# Fitting a minibinder to the surface of YdeE

A protein surface that mixes oily and polar groups poses a chemical problem. Covering its hydrocarbon can pay for binding, but each polar group covered gives up water and may need a new partner. Our target, YdeE, is a predicted transcriptional regulator from Bacteroidota, and the sequence shown may be just one domain. Its site combines aromatic rings and small helical side chains with charged and amide-bearing residues.

Target sequence: METFTLLGPVIRTTNQNGQAAHDIPALWQRFFAENLAAAIPGRVDNAIYCLYTDYETDHTGPYTTLLGCRVEAGTQAPAGMETRTVPAGQYHEIVAKGNLDSGIIYDAWVTIWQSDLPRAFTADFEVYGERAADPADAEVSIFVAVR

Starting binder sequence: KRPLTEEEREELRRLANAAMRMMFRMYFLIQFGLFKDMSREEIEDFLDEMERILDALEVFLENADGDANDFFNRRAWRRLFRQYRRELRELLEQ

Backbone model:
Amino acid sequence: METFTLLGPVIRTTNQNGQAAHDIPALWQRFFAENLAAAIPGRVDNAIYCLYTDYETDHTGPYTTLLGCRVEAGTQAPAGMETRTVPAGQYHEIVAKGNLDSGIIYDAWVTIWQSDLPRAFTADFEVYGERAADPADAEVSIFVAVR
Amino acid sequence: KRPLTEEEREELRRLANAAMRMMFRMYFLIQFGLFKDMSREEIEDFLDEMERILDALEVFLENADGDANDFFNRRAWRRLFRQYRRELRELLEQ
């Protein structure tokens, strides 16, 4: 996979003590309530990306979540947003299908955490494109960086 | 203003999630042109349902304390809904 740039609001969170289970939904709520997708300059497509990166260690430690869009390289982030470069490399794709409210994304992550995938902990991301448009019957690709 | 009961907090979470799901779908209807696969009546019914959810949240939060209002920014959501509704209606007139 070639390198690409994501731009959007970020938070710092952890899976410990349910913090991410509060922080990540709050980020999604803010993203839509403030219409932040419309504020993202230089968008190359309309898909929404949820990026997990800047891991301190692995999935048990702190990490950054960015919710945003793919943008042209070199795009300057407006106030309140940041860019991250998703590095070139090998990614394992998992496709989650079903009702987003039934926990299909979380279930996919539980499977990943319990797996023997040789994770790089560089950048992992979920792609919400046209096939994710109906939340009751969504198809979301999850890309996990591997060594 | 008063703290919500646990039952009221759960209902607020459900309504807020419903609003987010509806707005998520509005984003995709507009950005991916999916409104073209729907009749005007279907789109207006969808907009009416979104409005009913936002009205319920407004009533729910009218007397709620600051913690509940921090969780859901009803004015921002109403503003976004009006913006998307206007945009969808303009697209349908083309």
């Amino acid at each position: 996979m070639e390198t690409f740039t994501l731009l959007g609001p970020v938070i710092r969170t952890t899976n410990q003590n349910g913090q991410a289970a509060h922080d990540i939904p709050a980020l999604w709520q803010r993203f839509f309530a403030e219409n932040l997708a419309a504020a993202i300059p230089g968008r190359v497509d309309n898909a929404i990306y949820c990026l997990y990166t800047d891991y301190e260690t692995d999935h048990t430690g702190p990490y950054t979540t960015l919710l945003g869009c793919r943008v042209e390289a070199g795009t300057q982030a407006p106030a309140g947003m940041e860019t991250r470069t998703v590095p070139a490399g090998q990614y394992h794709e998992i496709v989650a299908k079903g009702n987003l409210d039934s926990g299909i994304i979380y279930d996919a992550w539980v499977t990943i955490w319990q797996s023997d995938l040789p994770r790089a902990f560089t950048a992992d991301f979920e792609v919400y494109g046209e096939r994710a448009a109906d939340p009751a019957d969504a198809e979301v690709s999850i890309f996990v960086a591997v060594r | 203003k008063r703290p919500l009961t646990e039952e009221e907090r759960e209902e607020l979470r459900r309504l807020a999630n419903a609003a987010m799901r509806m707005m998520f779908r509005m984003y995709f209807l507009i950005q991916f042109g999916l409104f073209k696969d729907m009749s005007r009546e279907e789109i207006e019914d969808f907009l009416d349902e979104m409005e009913r959810i936002l009205d319920a949240l407004e009533v729910f939060l009218e007397n709620a304390d600051g913690d509940a209002n921090d969780f859901f920014n009803r004015r921002a959501w109403r503003r976004l809904f009006r913006q998307y509704r206007r945009e969808l209606r303009e697209l349908l007139e083309q």

The 94-residue binder initially meets this site through helices 1 and 4. Each step mutates the current lead, the best design so far, and is judged against it. All structures and binding effects here are model predictions, which experiments might contradict.

## 1. F32Y/Y84H

Relative to the starting design, F32Y/Y84H is predicted to bind better. On binder helix 1, Tyr32 keeps the old ring's contacts with target Asn46, Gly129 and Glu130, and adds a hydrogen bond to the backbone of target Ala47. On helix 4, His84 gives up tyrosine's hydrogen bond to target Asn35. The added hydroxyl plausibly helps, though neither mutation is tested alone. Both are carried forward.

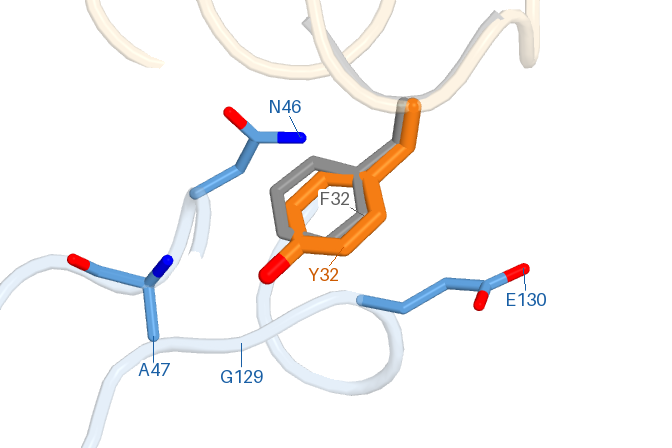
F32Y is shown with target Asn46, Ala47, Gly129 and Glu130, with the old side chain gray, the new one orange and target residues blue. Here and below, any dashes link polar atoms that lie close in one sampled model; the text goes by what most predictions agree on, which may be fewer bonds.

## 2. Y27K

What Y27K does to predicted binding is reduce it sharply. Tyr27, on binder helix 1, lies against target Phe32, Ala37 and Ile48 and hydrogen-bonds to Arg43 and the Asn46 backbone. Lysine retains only the Phe32 contact and finds a hydrogen bond to target Asn35. A positive charge may be costly beside these oily groups and an arginine. The lead stands.

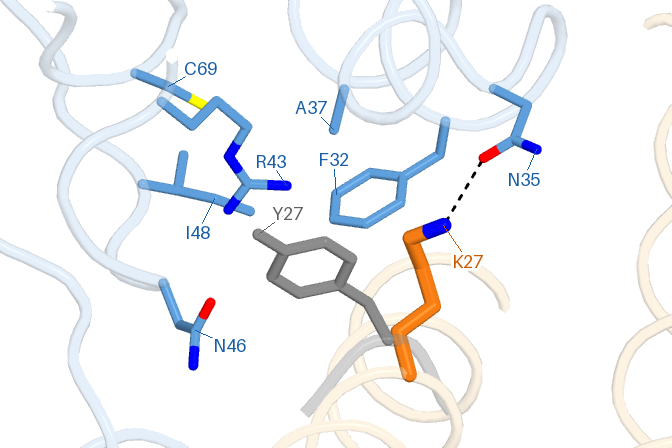
Y27K is shown with target Phe32, Asn35, Ala37, Arg43, Asn46 and Ile48.

## 3. M20L/F28I

If M20L/F28I is made, binding is expected to be poorer. Both positions lie on binder helix 1. Leu20 still touches target Trp28 and Phe32 but leaves Gln29. Binder Phe28 spans target Ile48, Tyr128, Gly129 and Ala133, whereas isoleucine reaches only Ala133. Its branch next to the backbone may fit poorly here, but this pair alone cannot assign blame. Neither mutation is kept.

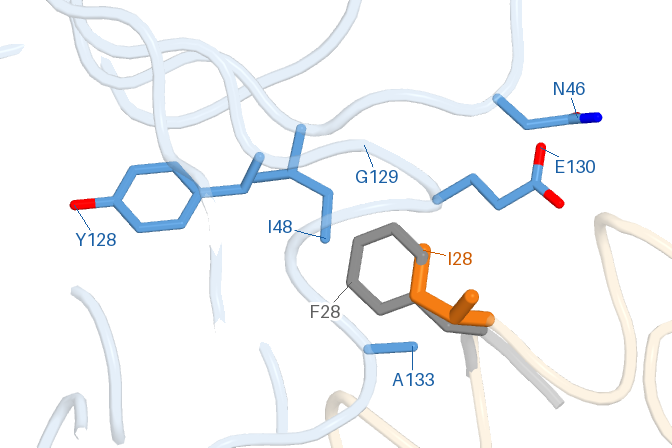
F28I is shown with target Ile48, Tyr128, Gly129 and Ala133.

## 4. M20L

By the model's reckoning, M20L alone binds about as well as the current lead, which stays. Like methionine, the binder's leucine touches target Trp28, Gln29 and Phe32, as suits a nonpolar side chain of similar size. This points to F28I as the likelier cause of the previous loss.

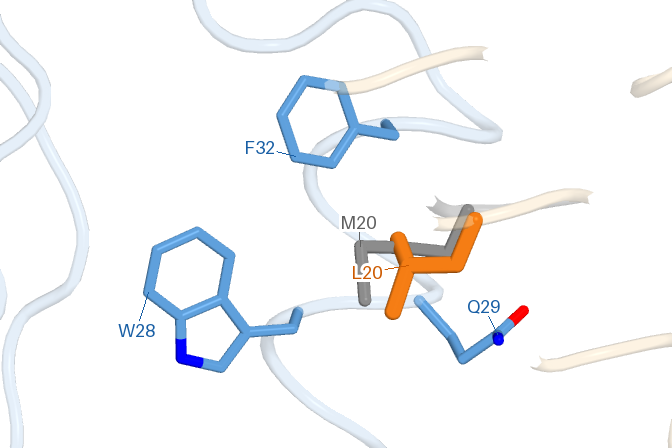
M20L is shown with target Trp28, Gln29 and Phe32.

## 5. M20F/L34Y

The predicted change in binding for M20F/L34Y is a large decrease. Binder Phe20 touches target Trp28 and Phe32 but not Gln29, which also loses its hydrogen bond to the binder's Ala16 backbone. In the loop after helix 1, Tyr34 adds a hydrogen bond to target Glu130 and a contact with Ala133. A rigid ring at 20 may displace the helix, although Tyr34 could also be responsible. The pair is dropped.

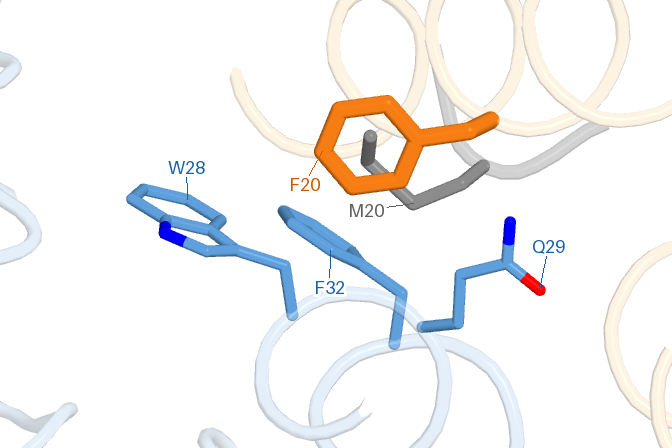
M20F is shown with target Trp28, Gln29 and Phe32.

## 6. F28T/Q31E/L80R

Binding after F28T/Q31E/L80R is predicted to be much reduced. Of the old ring's partners, binder Thr28 keeps only target Ala133. Glu31, also on helix 1, trades target Asn46 for a salt bridge with Arg43. On helix 4, Arg80 hydrogen-bonds to the backbone of target Ala33. The new polar bonds seem unable to offset the costs, perhaps including a small, branched residue at 28. None is retained.

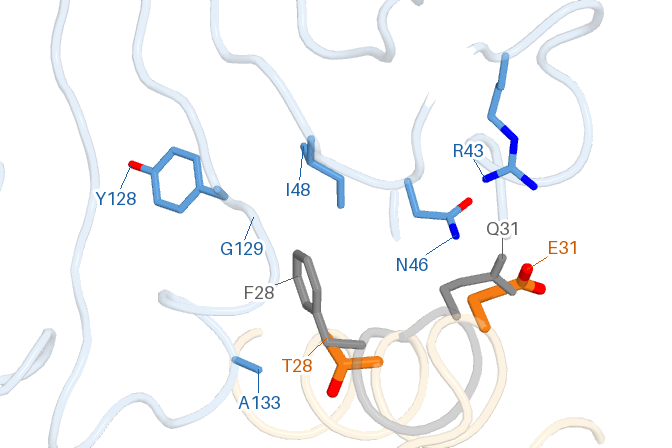
F28T/Q31E is shown with target Arg43, Asn46, Ile48, Tyr128, Gly129 and Ala133.

## 7. L80N

Relative to the current lead, L80N is predicted to bind better. Binder Leu80 rests against target Ala33 and Asn35. Asparagine keeps the Asn35 contact and hydrogen-bonds to the Ala33 backbone. A short amide seems well matched to this polar spot, where a target helix gives way to a loop. L80N joins the lead.

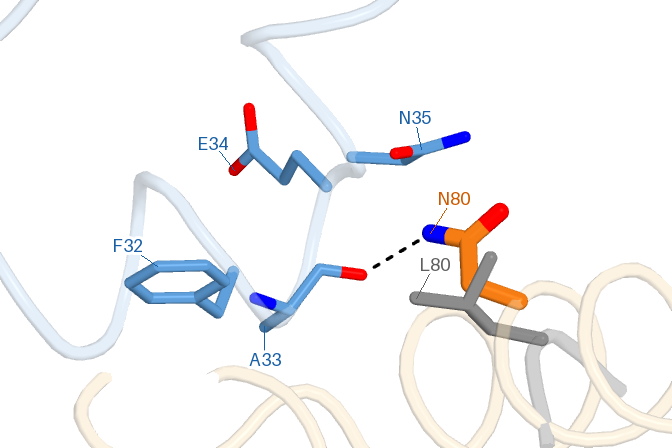
L80N is shown with target Phe32, Ala33, Glu34 and Asn35.

## 8. R21Y/M23N/F71Y

What R21Y/M23N/F71Y does to modelled binding is essentially nothing. On binder helix 1, Tyr21 replaces arginine's salt bridge to target Asp101 with a hydrogen bond to the Leu100 backbone, while still touching both residues and Pro135. Asn23 touches target Phe32 as methionine does, and Tyr71 on helix 3 loses target Gln29. The salt bridge appears replaceable, though effects may cancel. The lead is unchanged.

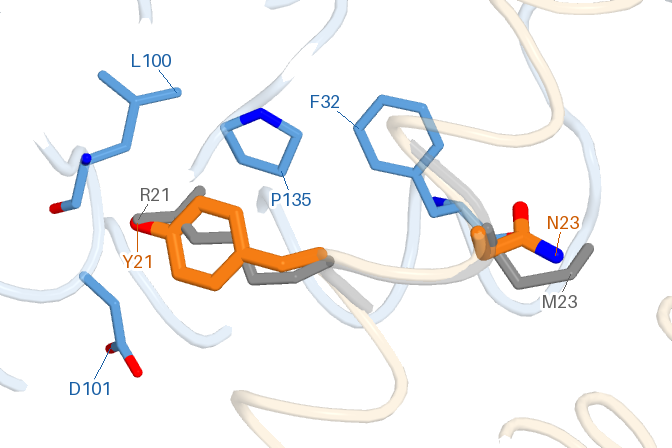
R21Y/M23N is shown with target Phe32, Leu100, Asp101 and Pro135.

## 9. F24Y/A76Q/N80H

If F24Y/A76Q/N80H is made, binding is expected to be comparable. Phe24, on binder helix 1, sits among target Trp28, Phe32, Leu100, Tyr128, Ala132, Ala133 and Pro135. Tyrosine preserves this arrangement and adds a hydrogen bond to the Ala132 backbone, so either ring seems to fit. On helix 4, Gln76 only grazes the target, and His80 exchanges the backbone bond to target Ala33 for contact with Glu34. Nothing is carried forward.

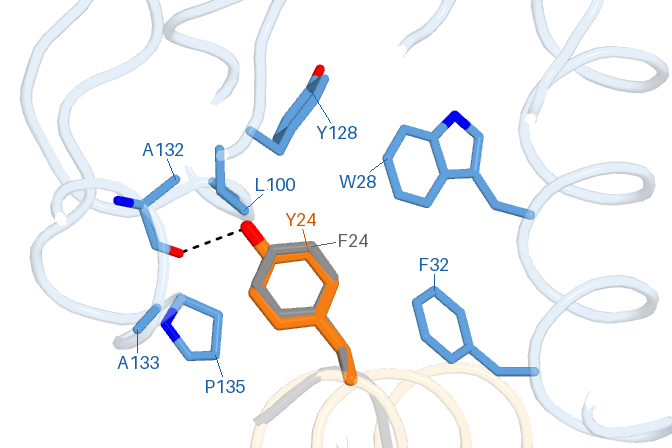
F24Y is shown with target Trp28, Phe32, Leu100, Tyr128, Ala132, Ala133 and Pro135.

## 10. Q83E/H84L

By the model's reckoning, Q83E/H84L is about as good a binder as the current lead. Glu83 loses a faint contact with target Asn35, and Leu84 cannot make the hydrogen bond that histidine forms to it in this lead. Binder Asn80 bonds to Asn35 instead, perhaps compensating. The lead stays.

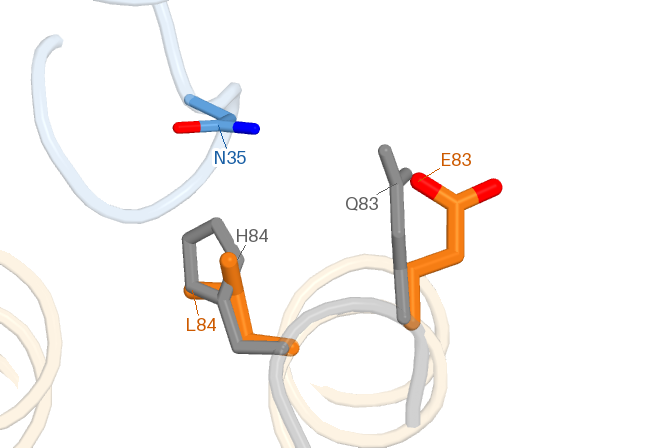
Q83E/H84L is shown with target Asn35.

## 11. Q31E

The predicted change in binding for Q31E is negligible, and it is not adopted. Binder Glu31 keeps glutamine's contact and backbone hydrogen bond with target Asn46 and adds a salt bridge to Arg43. The attraction may only repay the cost of stripping water from both charges. Step 6's loss therefore more likely involves its other mutations.

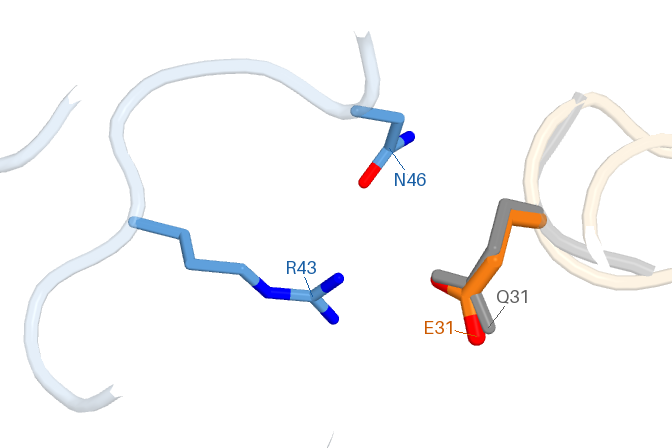
Q31E is shown with target Arg43 and Asn46.

## 12. M23F/F24V

Binding after M23F/F24V is reduced, the model suggests. Binder Phe23 adds target Ala33 to the existing Phe32 contact. Val24, however, reaches only target Trp28 and Phe32, abandoning Leu100, Tyr128, Ala132, Ala133 and Pro135. Valine is probably too short to fill the ring's space, though its effect is not isolated. Both are discarded.

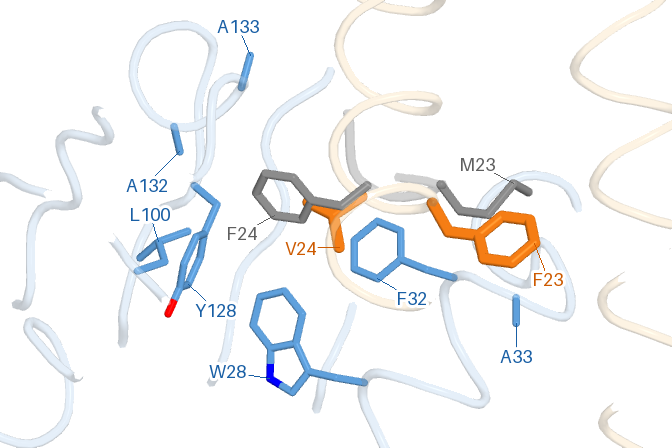
M23F/F24V is shown with target Trp28, Phe32, Ala33, Leu100, Tyr128, Ala132 and Ala133.

## 13. F28L/Q31N

Relative to the current lead, F28L/Q31N is predicted to bind about the same. Binder Asn31 preserves the interactions with target Asn46. Leu28 touches target Ala132 and Ala133 but loses Ile48, Tyr128 and Gly129, so losing those contacts cannot alone explain steps 3 and 6. Leucine branches farther from the backbone than isoleucine or threonine, which may suit this helical position better. The lead remains.

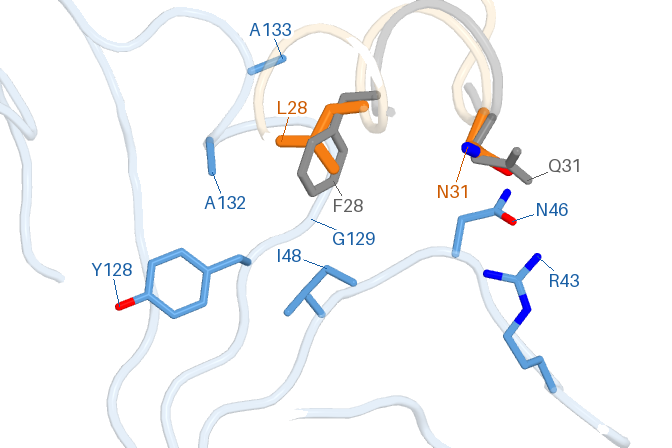
F28L/Q31N is shown with target Asn46, Ile48, Tyr128, Gly129, Ala132 and Ala133.

## 14. M20G/L34K

What M20G/L34K does to predicted binding is weaken it greatly. Binder Lys34 gains a salt bridge with target Glu130 and touches Ala133, but Gly20 loses methionine's hold on target Trp28, Gln29 and Phe32. Glycine may both leave a gap and loosen helix 1. As in step 5, positions 20 and 34 change together, so their effects cannot be separated. Neither is kept.

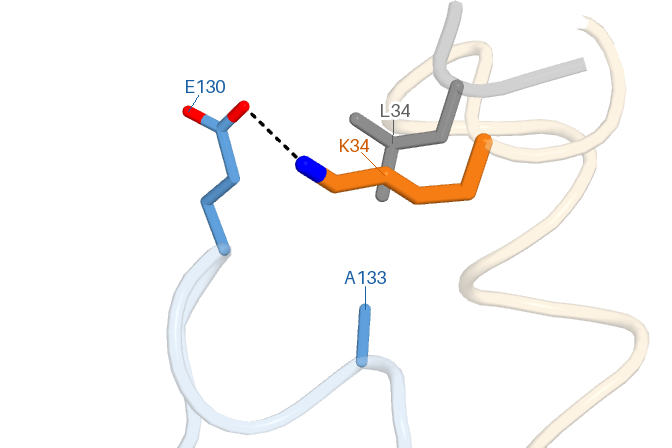
L34K is shown with target Glu130 and Ala133.

## 15. M20L/R21L/Y27I

If M20L/R21L/Y27I is made, binding is expected to be better. Binder Leu20 lies against target Trp28 and Phe32. Leu21 gives up the salt bridge but still touches target Leu100, Asp101 and Pro135. Ile27 sheds tyrosine's hydrogen bonds and keeps only target Phe32. Elsewhere, binder Tyr32 bonds to the target's Glu130 backbone, Trp77 bonds to Gln29, and Phe71 meets Ala26.

Nonpolar side chains may let the binder settle more favorably, but no single mutation can be credited. Ile27 loses much the same contacts as Lys27, which supports charge as the problem in step 2. All three enter the lead.

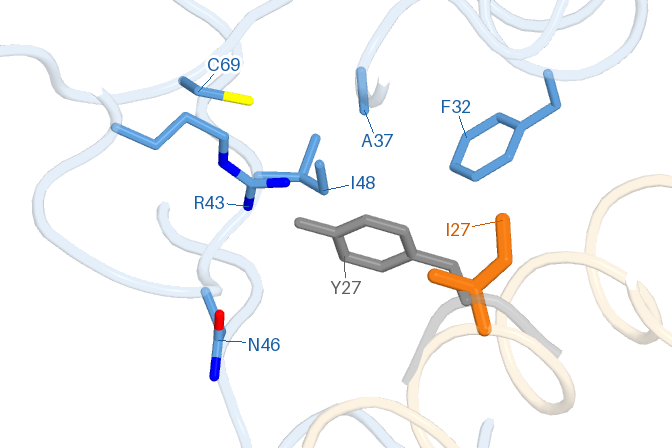
Y27I is shown with target Phe32, Ala37, Arg43, Asn46 and Ile48.

## 16. L21R/R85K

By the model's reckoning, L21R/R85K is a weaker binder than the current lead. Binder Arg21 regains the salt bridge to target Asp101 but leaves Leu100, and binder Asn17 loses its hydrogen bond to Asp101. Position 85 on helix 4 makes no lasting target contact with either residue. Nonpolar contact at 21 thus seems more useful than the charge pair, though an indirect effect of R85K is possible. The lead stands.

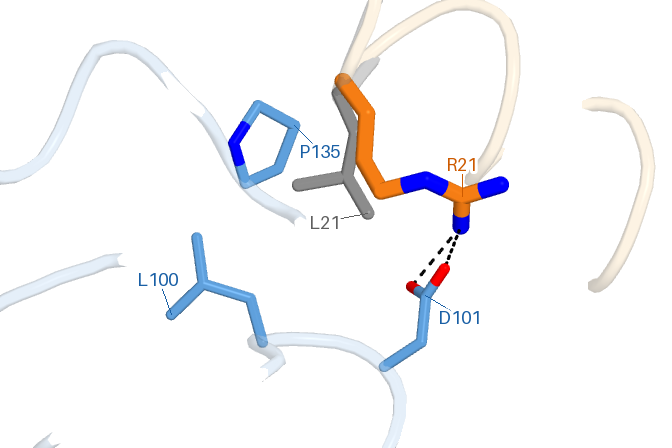
L21R is shown with target Leu100, Asp101 and Pro135.

## 17. N73G

The predicted change in binding for N73G is a decrease. Neither residue at this binder loop position steadily touches the target, so direct contacts do not explain it. Nearby, binder Phe71 and Trp77 lose their interactions with target Gln29, perhaps because a looser loop positions them less well. Asn73 stays.

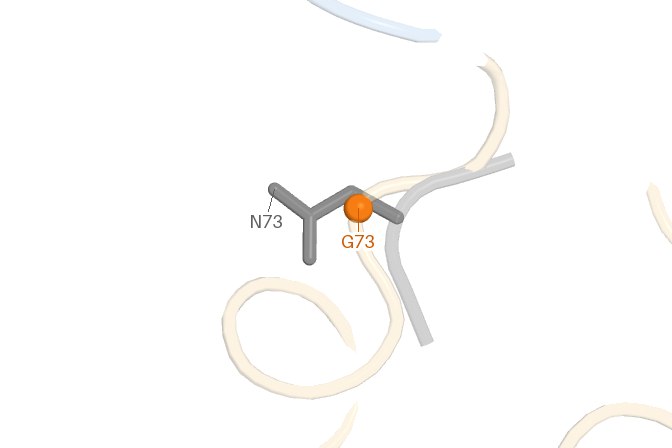
N73G is shown with no target residue close enough to be drawn.

## 18. N80R

Binding after N80R is expected to be reduced. In this lead, binder Asn80 hydrogen-bonds to the backbone of target Phe32; arginine bonds to that of Ala33 instead, and both touch Asn35. A backbone bond is apparently not sufficient, and arginine's length and charge may be liabilities here. Asn80 is retained.

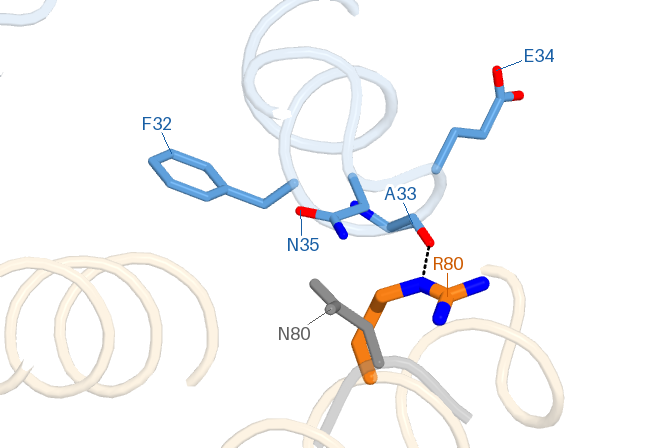
N80R is shown with target Phe32, Ala33, Glu34 and Asn35.

## What the target wants from a binder

The best design comes from step 15. It carries M20L/R21L/Y27I/F32Y/L80N/Y84H and is predicted to bind far better than the start, with a confidently modelled interface.

Final binder sequence: KRPLTEEEREELRRLANAALLMMFRMIFLIQYGLFKDMSREEIEDFLDEMERILDALEVFLENADGDANDFFNRRAWRRNFRQHRRELRELLEQ

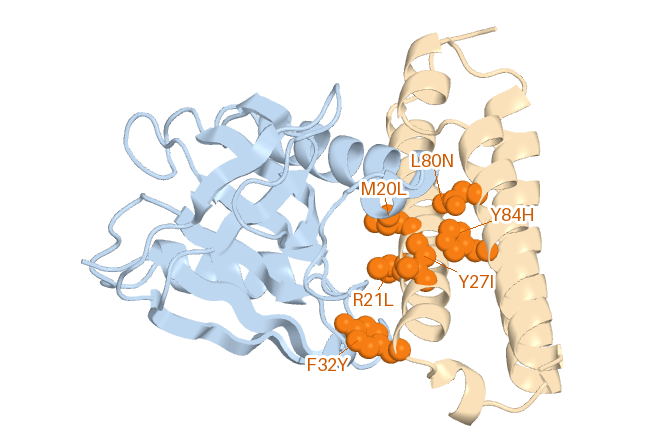
The final complex is shown with the target pale blue, the binder pale orange and side chains that differ from the start as orange spheres.

The predictions favor a largely nonpolar face on binder helix 1. Position 20 takes leucine or methionine against target Trp28 and Phe32, and position 21 suits leucine beside target Leu100 and Pro135. Position 24 appears to need an aromatic ring between target Phe32, Tyr128 and Ala132. Position 27 accepts isoleucine or tyrosine, and 28 phenylalanine or leucine.

Around that face, the predictions favor neutral hydrogen-bonding groups: binder Tyr32 near the backbone of target Glu130, Trp77 at target Gln29 and, with the clearest evidence, Asn80 by the target backbone near Asn35.

They argue against lysine at binder position 27, glycine at 73 and arginine at 80. Less certainly, because other mutations came along, they disfavor glycine or phenylalanine at 20, valine at 24, isoleucine or threonine at 28, and tyrosine or lysine at 34. No variant that adds a salt bridge improves predicted binding, so a nearby target charge is not reason enough to supply its opposite.